A Minibinder Against NGG1p Interacting Factor NIF3

A glutamate on one of the target's helices placed a negative charge right beside the alanine and leucine side chains of the binding site. The target was NGG1p interacting factor NIF3, possibly a single domain of it, and its partner was a helical minibinder of 71 residues. All structures and effects described here were computed, with each effect inferred by comparing predicted interfaces, and nothing was measured.

Target sequence: MPTKYVKIAVFVPEENAEAVRLALCNAGAGKREDSNYSHCTFSTKGIGRFLPEDGANPHIGTVGALEEVAEERIETICLRSLLPEVLVAMKQAHPYEEVAYDVWSLED

Starting binder: DEKLEEIARLRQEIEREAERLSDSPEGRRLRRKAASYVAVFKNMEESGNEIGADEAIRAARKVLAELRAAQ

Computed backbone of the complex, before any changes:
């Protein structure tokens, strides 16, 4: 059987991080069922780097130039059963059409 | 509920102020920032979920003030 919880990591420009954190947590991420704490996230500040290629329509940067963006990596726990709804809410709040995120299973 | 009604009111104000922004790089940036918050508030309104509503109202007021200052 698949494990009960997953971890989500989302990469987002600093100015949009609060909205994305709210989207994740209001949809149910950041909460273990037996915990009295909700909206539990951890953020790491860093520099996101990417090169927009032909066909990109970047709102940050220029096609053909390497971009550096101050970002947060937001990490939070999520019930596997809520994952589809949490991802939809996160993507709707995220400024990019292509969202950088990862999901992996947690033990237990 | 009073908190979800306030969120809806603030969301509509944010949408209006964002629409008035110029098409400058700064205006496009703020419009995208506003759109992120609008998505959060719409999801709360549609679900009826009041978890995090006080934080959402505070965030909405802060964003709205930023949008108005950019006019």
């Amino acid at each position: 059987m698949p494990t009960k919880y997953v971890k989500i990591a989302v990469f987002v420009p600093e100015e949009n991080a609060e909205a994305v954190r709210l989207a994740l947590c209001n949809a149910g991420a950041g909460k273990r069922e037996d915990s009295n704490y909700s909206h539990c996230t951890f953020s790491t500040k860093g520099i996101g780097r990417f090169l927009p290629e032909d066909g990109a329509n970047p709102h940050i940067g220029t096609v053909g130039a390497l971009e550096e963006v101050a970002e947060e990596r937001i990490e939070t726990i999520c019930l596997r059963s809520l994952l589809p709804e949490v991802l939809v809410a996160m993507k709707q709040a995220h400024p990019y059409e292509e969202v950088a995120y990862d999901v992996w299973s947690l033990e237990d | 509920d009073e908190k979800l009604e306030e969120i809806a009111r603030l969301r509509q104000e944010i949408e209006r102020e964002a629409e008035r922004l110029s098409d400058s790089p700064e205006g496009r940036r703020l419009r995208r920032k506003a759109a992120s918050y609008v998505a959060v508030f719409k999801n709360m309104e549609e679900s009826g979920n009041e978890i995090g509503a006080d934080e959402a109202i505070r965030a909405a007021r802060k964003v709205l003030a930023e949008l108005r200052a950019a006019q």

That glutamate was target E18, with A19, L22 and A23 nearby. The binder's second helix made most of the initial contacts. Its R29 formed a salt bridge with target E15, R32 hydrogen-bonded to target H59, and S36 to the backbone of target A93. Binder Y37 bonded to target E18 and lay over A19, while binder V40 covered target A19 and A23. Binder A39 and N43 met target Q92. From the following loop, binder N49 reached the backbone of target N26, and from the third helix, K62 paired with target E18.

Each variant carried several binder mutations and was compared with the working design, the best found up to that point.

S36V + N43T + A59W was expected to hurt binding severely. Valine could not replace the serine's hydrogen bond to the target A93 backbone, threonine offered less reach toward target Q92, and tryptophan added bulk near target E18 and L22. The variant could not be placed reliably, so these were only possible causes.

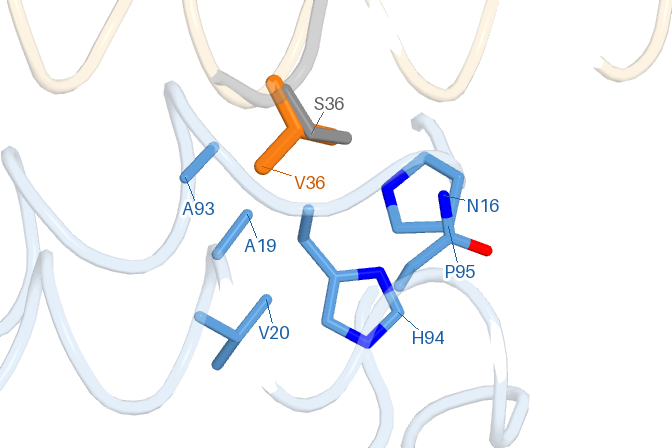
S36V overlaid on the earlier pose near target N16 and A93, with the old side chain gray, the new one orange and target residues blue. Dashes in these pictures mark polar contacts in a single prediction; a bond that most other predictions lack is treated as absent in the text.

Y37F + N43F + K62I was expected to hurt. It removed the polar groups that had bonded to target E18 and Q92, including the charge of the K62 salt bridge. With the resulting pose uncertain, there was no evidence that added hydrophobic surface could compensate.

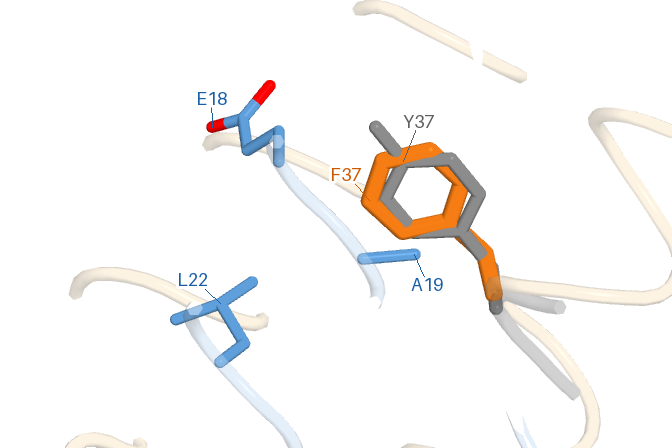
Y37F beside target E18, A19 and L22.

For R32G + Y37E + E55I, the expected harm was large. Glycine gave up the contact with target H59 and may have loosened the second helix, while E37 brought an acid where tyrosine had bonded to target E18. Position 55, on the third helix, had only grazed target L22. No dependable complex emerged.

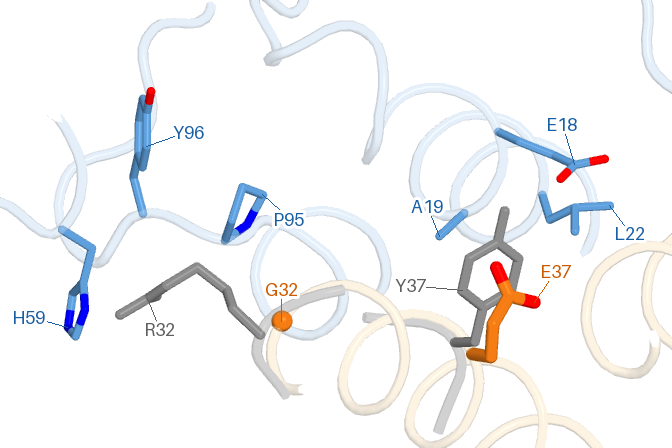
Y37E and R32G overlaid on the earlier pose, with target E18, A19 and H59.

I51T + G52H + E55V was expected to make little difference. In the binder's loop, H52 gained a hydrogen bond to target S38 and rested against target H39, but T51 lost the isoleucine's faint contacts. Binder V55 brushed target L22, as the glutamate had. Gains and losses may have cancelled, and the starting sequence remained the working design.

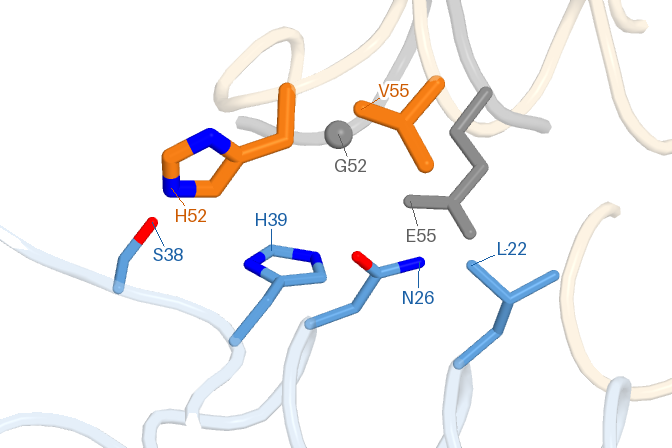
G52H and E55V with target L22, N26, S38 and H39.

K33F + N43D + I51L was expected to hurt. Binder K33 had lain at the fringe of target E15 and N16, and I51 at the fringe of target N26 and H39. Aspartate at 43 kept the asparagine's shape but could no longer donate a hydrogen bond to target Q92. That was one plausible cost, although the pose was too uncertain to confirm it.

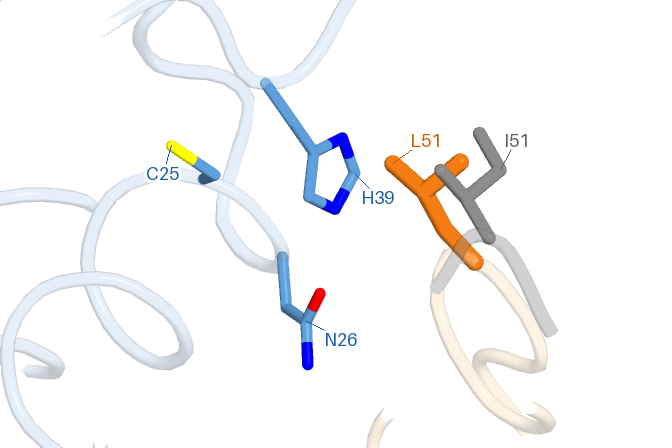
I51L near target C25, N26 and H39.

A large loss was expected from S36N + Y37H + I51D. Both helix positions stayed polar, but hydrogen bonds depend on geometry: asparagine is longer than the serine that met target A93, and histidine shorter than the tyrosine that met target E18. The loop also traded a hydrocarbon for a charge. The prediction settled on no clear arrangement.

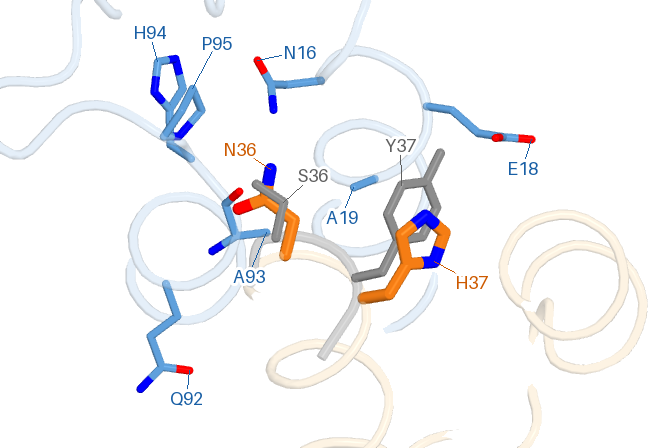
S36N and Y37H overlaid on the earlier pose, near target N16, E18, A19 and A93.

R29Q + Y37L + A39M was expected to hurt. Glutamine could not keep the salt bridge to target E15, leucine lacked the ring and hydroxyl that had met target A19 and E18, and methionine needed more room against target Q92. Where the new side chains lay remained unresolved.

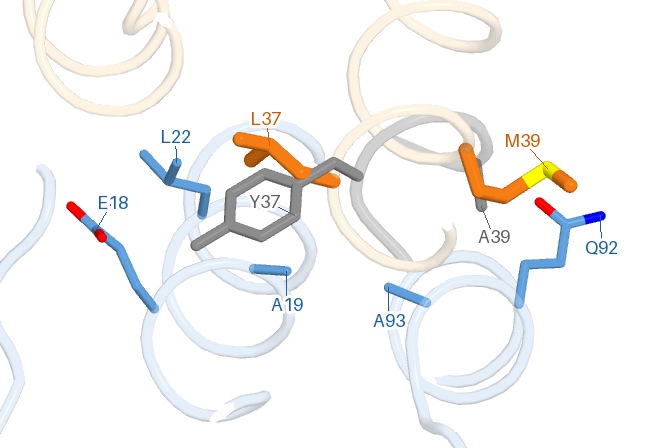
Y37L and A39M with target E18, A19, Q92 and A93.

E46R + I51L + A59E was expected to help, and it became the working design. Binder L51 settled against target H39, which isoleucine had only skimmed, while R46, like its predecessor, made no lasting contact. Binder E59 leaned on target L22, and binder E55 gained a salt bridge to target R21. Yet both acids sat close to the like charge of target E18, which lost its bonds to binder Y37 and K62. The contacts therefore explained the gain only partly. I51L had also appeared in a losing variant, a reminder that outcomes belonged to whole combinations.

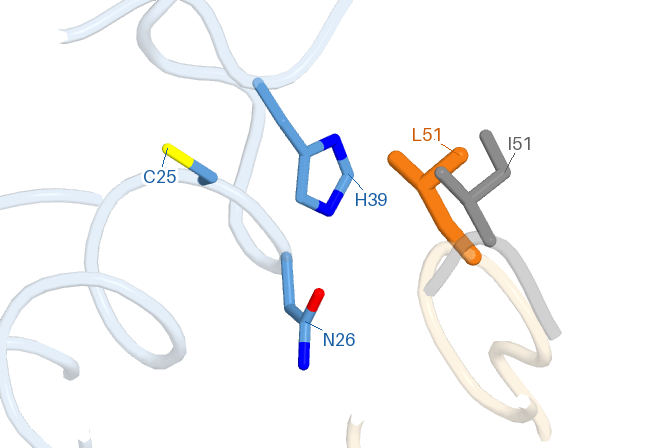
I51L with target C25, N26 and H39.

K33L + S36A + N43A was expected to hurt badly. Binder S36 now bonded to target N16 as well as the A93 backbone, and N43 still bonded to target Q92. Alanine side chains could do none of this. Leucine replaced a lysine that hardly reached the target, and the complex became poorly defined.

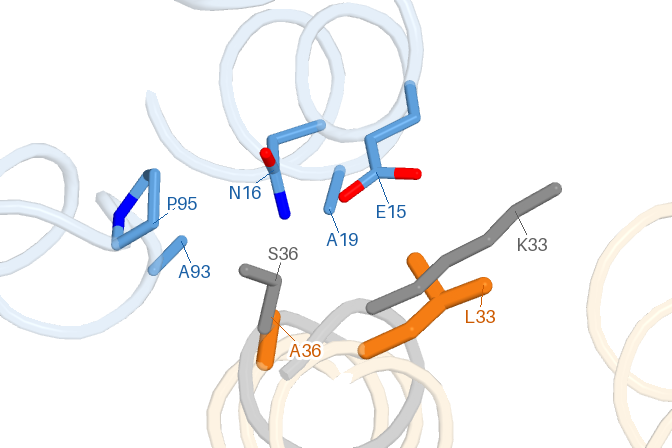
S36A and K33L near target E15, N16 and A93.

R29H + K33R + L51F was expected to hurt. Binder H29 hydrogen-bonded to target E15, R33 remained peripheral, and F51 spread across target N26, S38 and H39. Binder R32 gained a salt bridge to target E15 but lost its hydrogen bond to target H59, while binder Y37 and V40 picked up contacts with target E18 and L22, respectively. These largely favorable-looking changes did not account for the outcome.

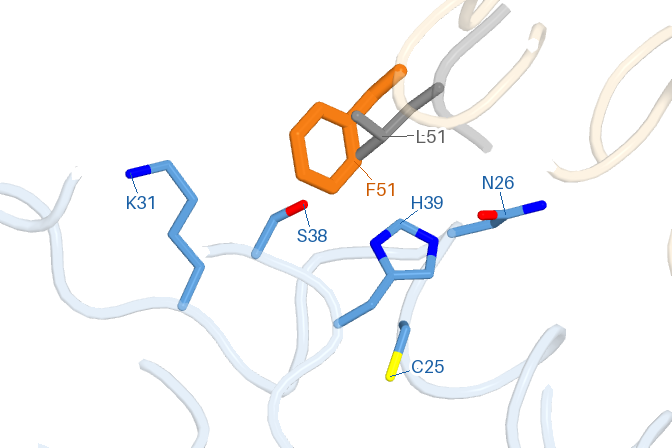
L51F among target N26, S38 and H39.

With K33L + S36A + K42G, binding was expected to suffer greatly. Binder N43 was intact this time, yet the pose was again unreliable. Binder K42 had made no stable contact, though glycine there could have weakened the helix. The recurring loss of the S36 hydroxyl was a reasonable suspect, but it was never separated from K33L.

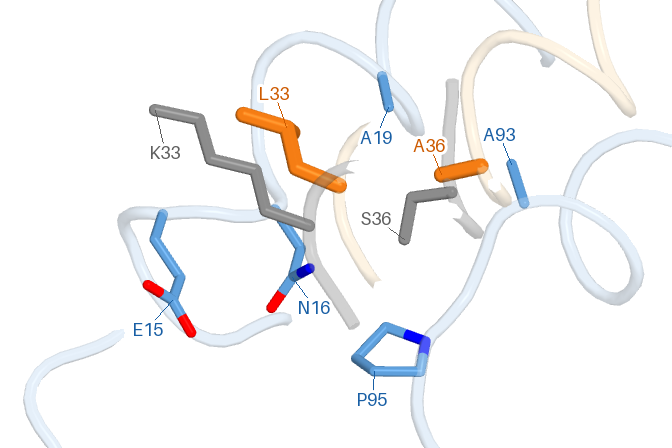
S36A and K33L with target N16, A19, A93 and P95.

A39F + E55K + E59T was expected to hurt severely. It removed both acids near target E18, but it also exchanged the salt bridge to target R21 for a possible repulsion and put a large ring where alanine had fitted against target Q92. No trustworthy pose showed which change mattered.

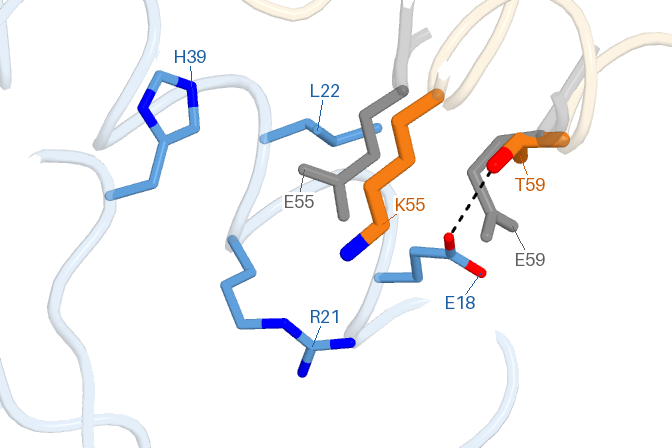
E55K and E59T facing target E18, R21 and L22.

The harm expected from R32F + V40F + G52K was also large. Phenylalanine at 32 could not hydrogen-bond to target H59, and at 40 it may have been too big for the space valine filled over target A19 and A23. Lysine added bulk and charge near target H39. The binder's position was left in doubt.

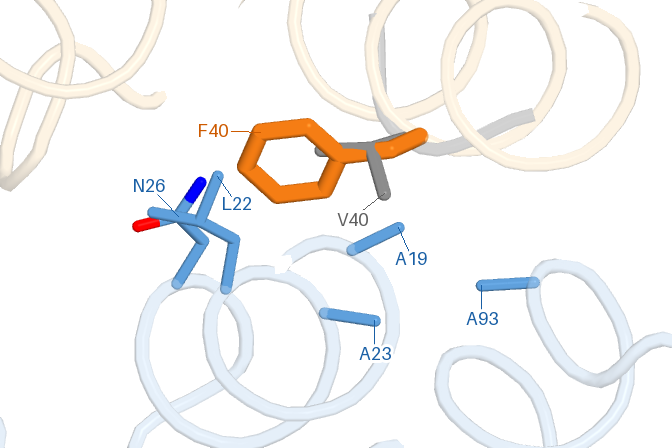
V40F overlaid on the earlier pose, against target A19, L22 and A23.

R29F + Y37G + E59D was expected to hurt considerably. It removed a positive charge beside target E15, stripped the ring from target A19, and shortened the side chain that touched target L22 while keeping its acid. Glycine and aspartate are also poor helix formers. These remained inferences, since the variant found no convincing placement.

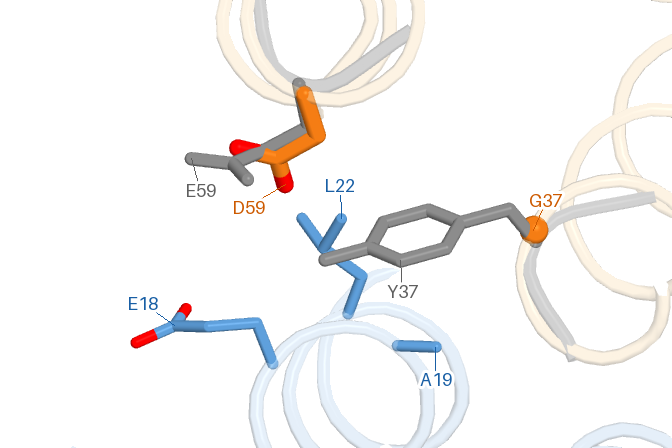
E59D and Y37G overlaid on the earlier pose, with target E18, A19 and L22.

K33V + E50T + E55A was expected to help greatly, and it became the working design. Binder V33 made firm contact with target E15, which lysine had only approached. Binder A55 gave up the salt bridge to target R21 and nestled against target E18, and binder E59 no longer held its charge close to that residue. Position 50, in the loop, stayed clear of the target.

Elsewhere, binder V40 and M44 closed onto target L22, and the L51 backbone hydrogen-bonded to target H39, although binder N49 lost its bond to target N26. Smaller, uncharged side chains may have let the helices seat more closely. Removing the acid at 55 was evidently no guarantee, since earlier variants with isoleucine, valine or lysine there had not helped.

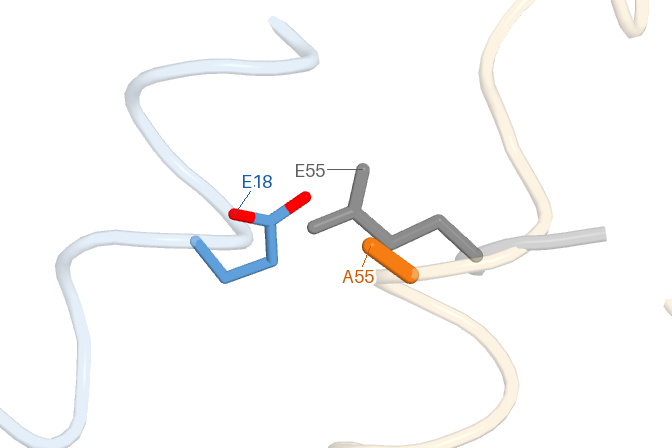
E55A beside target E18, with the old binder overlaid on the new pose.

R29M + Y37M + E59S was expected to hurt badly. Binder R29 had been ion-paired with target E15, Y37 had covered target A19, and E59 had rested against target E18. Methionine supplied neither the charge nor the flat ring, and serine had little reach. The modelled arrangement was uncertain.

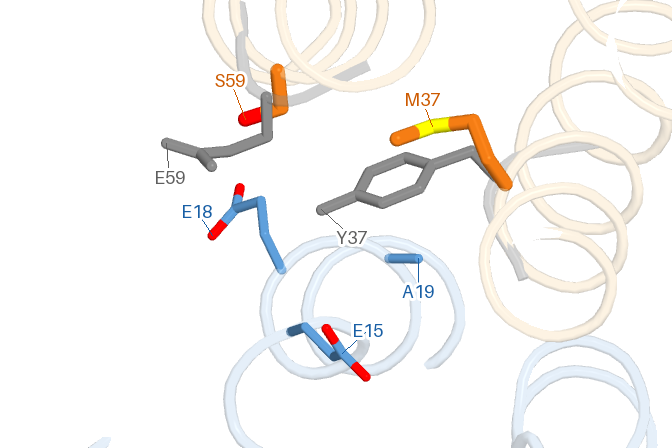
Y37M and E59S overlaid on the earlier pose, near target E15, E18 and A19.

A steep loss was likewise expected for R29I + Y37V + N43F. Hydrophobic side chains displaced the polar partners of target E15 and Q92, and valine offered less cover for target A19. Two new beta-branched residues may also have strained the second helix, though no reliable structure was available to check.

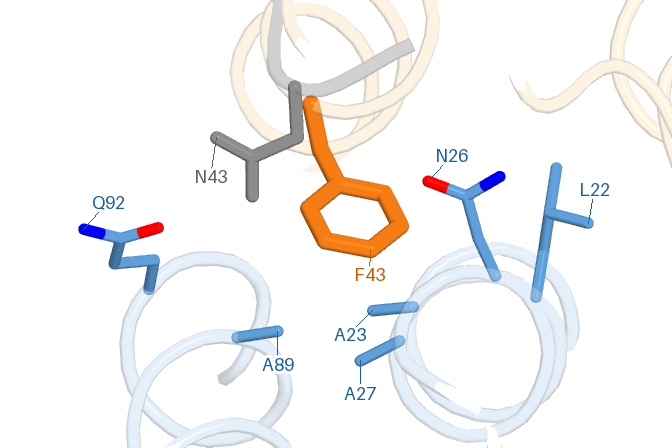
N43F overlaid on the earlier pose, near target N26, A89 and Q92.

V33K + L51Y + A55E was expected to hurt severely. Binder K33 fell back to a glancing contact with target E15 and N16. Binder E55 recovered its salt bridge to target R21 but again crowded the charge of target E18. Binder Y51 still lay against target H39, with its backbone bond shifted to target N26. Meanwhile binder S36 lost its bond to target N16, and V40 lifted off target L22 and A23. This reversal supported the value of V33 and A55 together, although L51Y could have shared the blame.

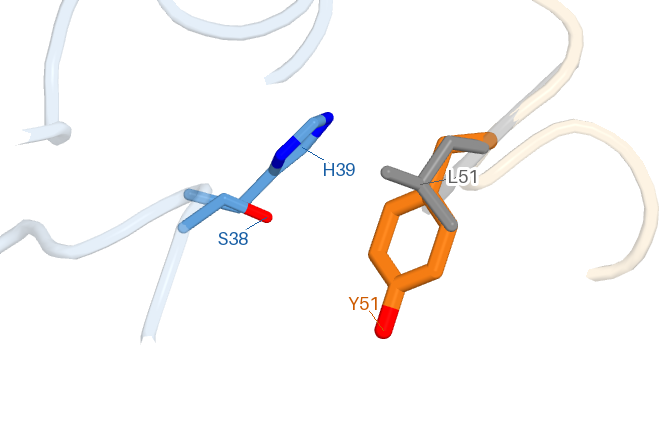
L51Y beside target S38 and H39.

The best design overall thus combined E46R + I51L + A59E with K33V + E50T + E55A. It had a confidently modelled interface and was predicted to bind far better than the starting design.

Final binder: DEKLEEIARLRQEIEREAERLSDSPEGRRLRRVAASYVAVFKNMERSGNTLGADAAIREARKVLAELRAAQ

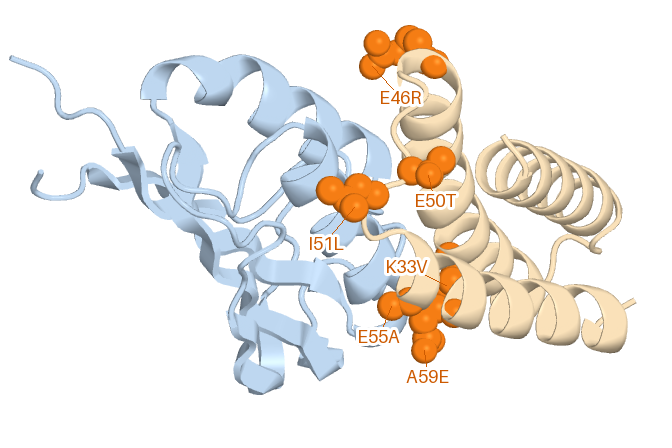
The final complex, with the target pale blue, the binder pale orange and side chains that differ from the start as orange spheres.

For this target, the predictions favored a hydrophobic center held between well-placed polar groups. At the center, binder Y37 laid a ring over target A19, a compact V40 covered target A19, L22 and A23, and M44 reached target L22 and N26. Around them, the favored binder residues were a positive R29 for target E15, a small hydroxyl-bearing S36 for target N16 and the A93 backbone, a small A39 against target Q92 and A93, and an N43 amide for target Q92. Every variant that replaced R29, S36, Y37, A39, V40 or N43 fared worse, though none tested one alone.

The gains came with valine at binder position 33 against target E15, leucine at 51 against target H39, and alanine at 55 against target E18. An acid at binder position 59 was tolerated. The predictions argued against pressing a negative charge onto target E18 from position 55, even in exchange for a salt bridge, and against aromatic bulk at binder positions 39, 40 and 51, glycine in the second helix, and hydrophobic replacements for its polar contacts.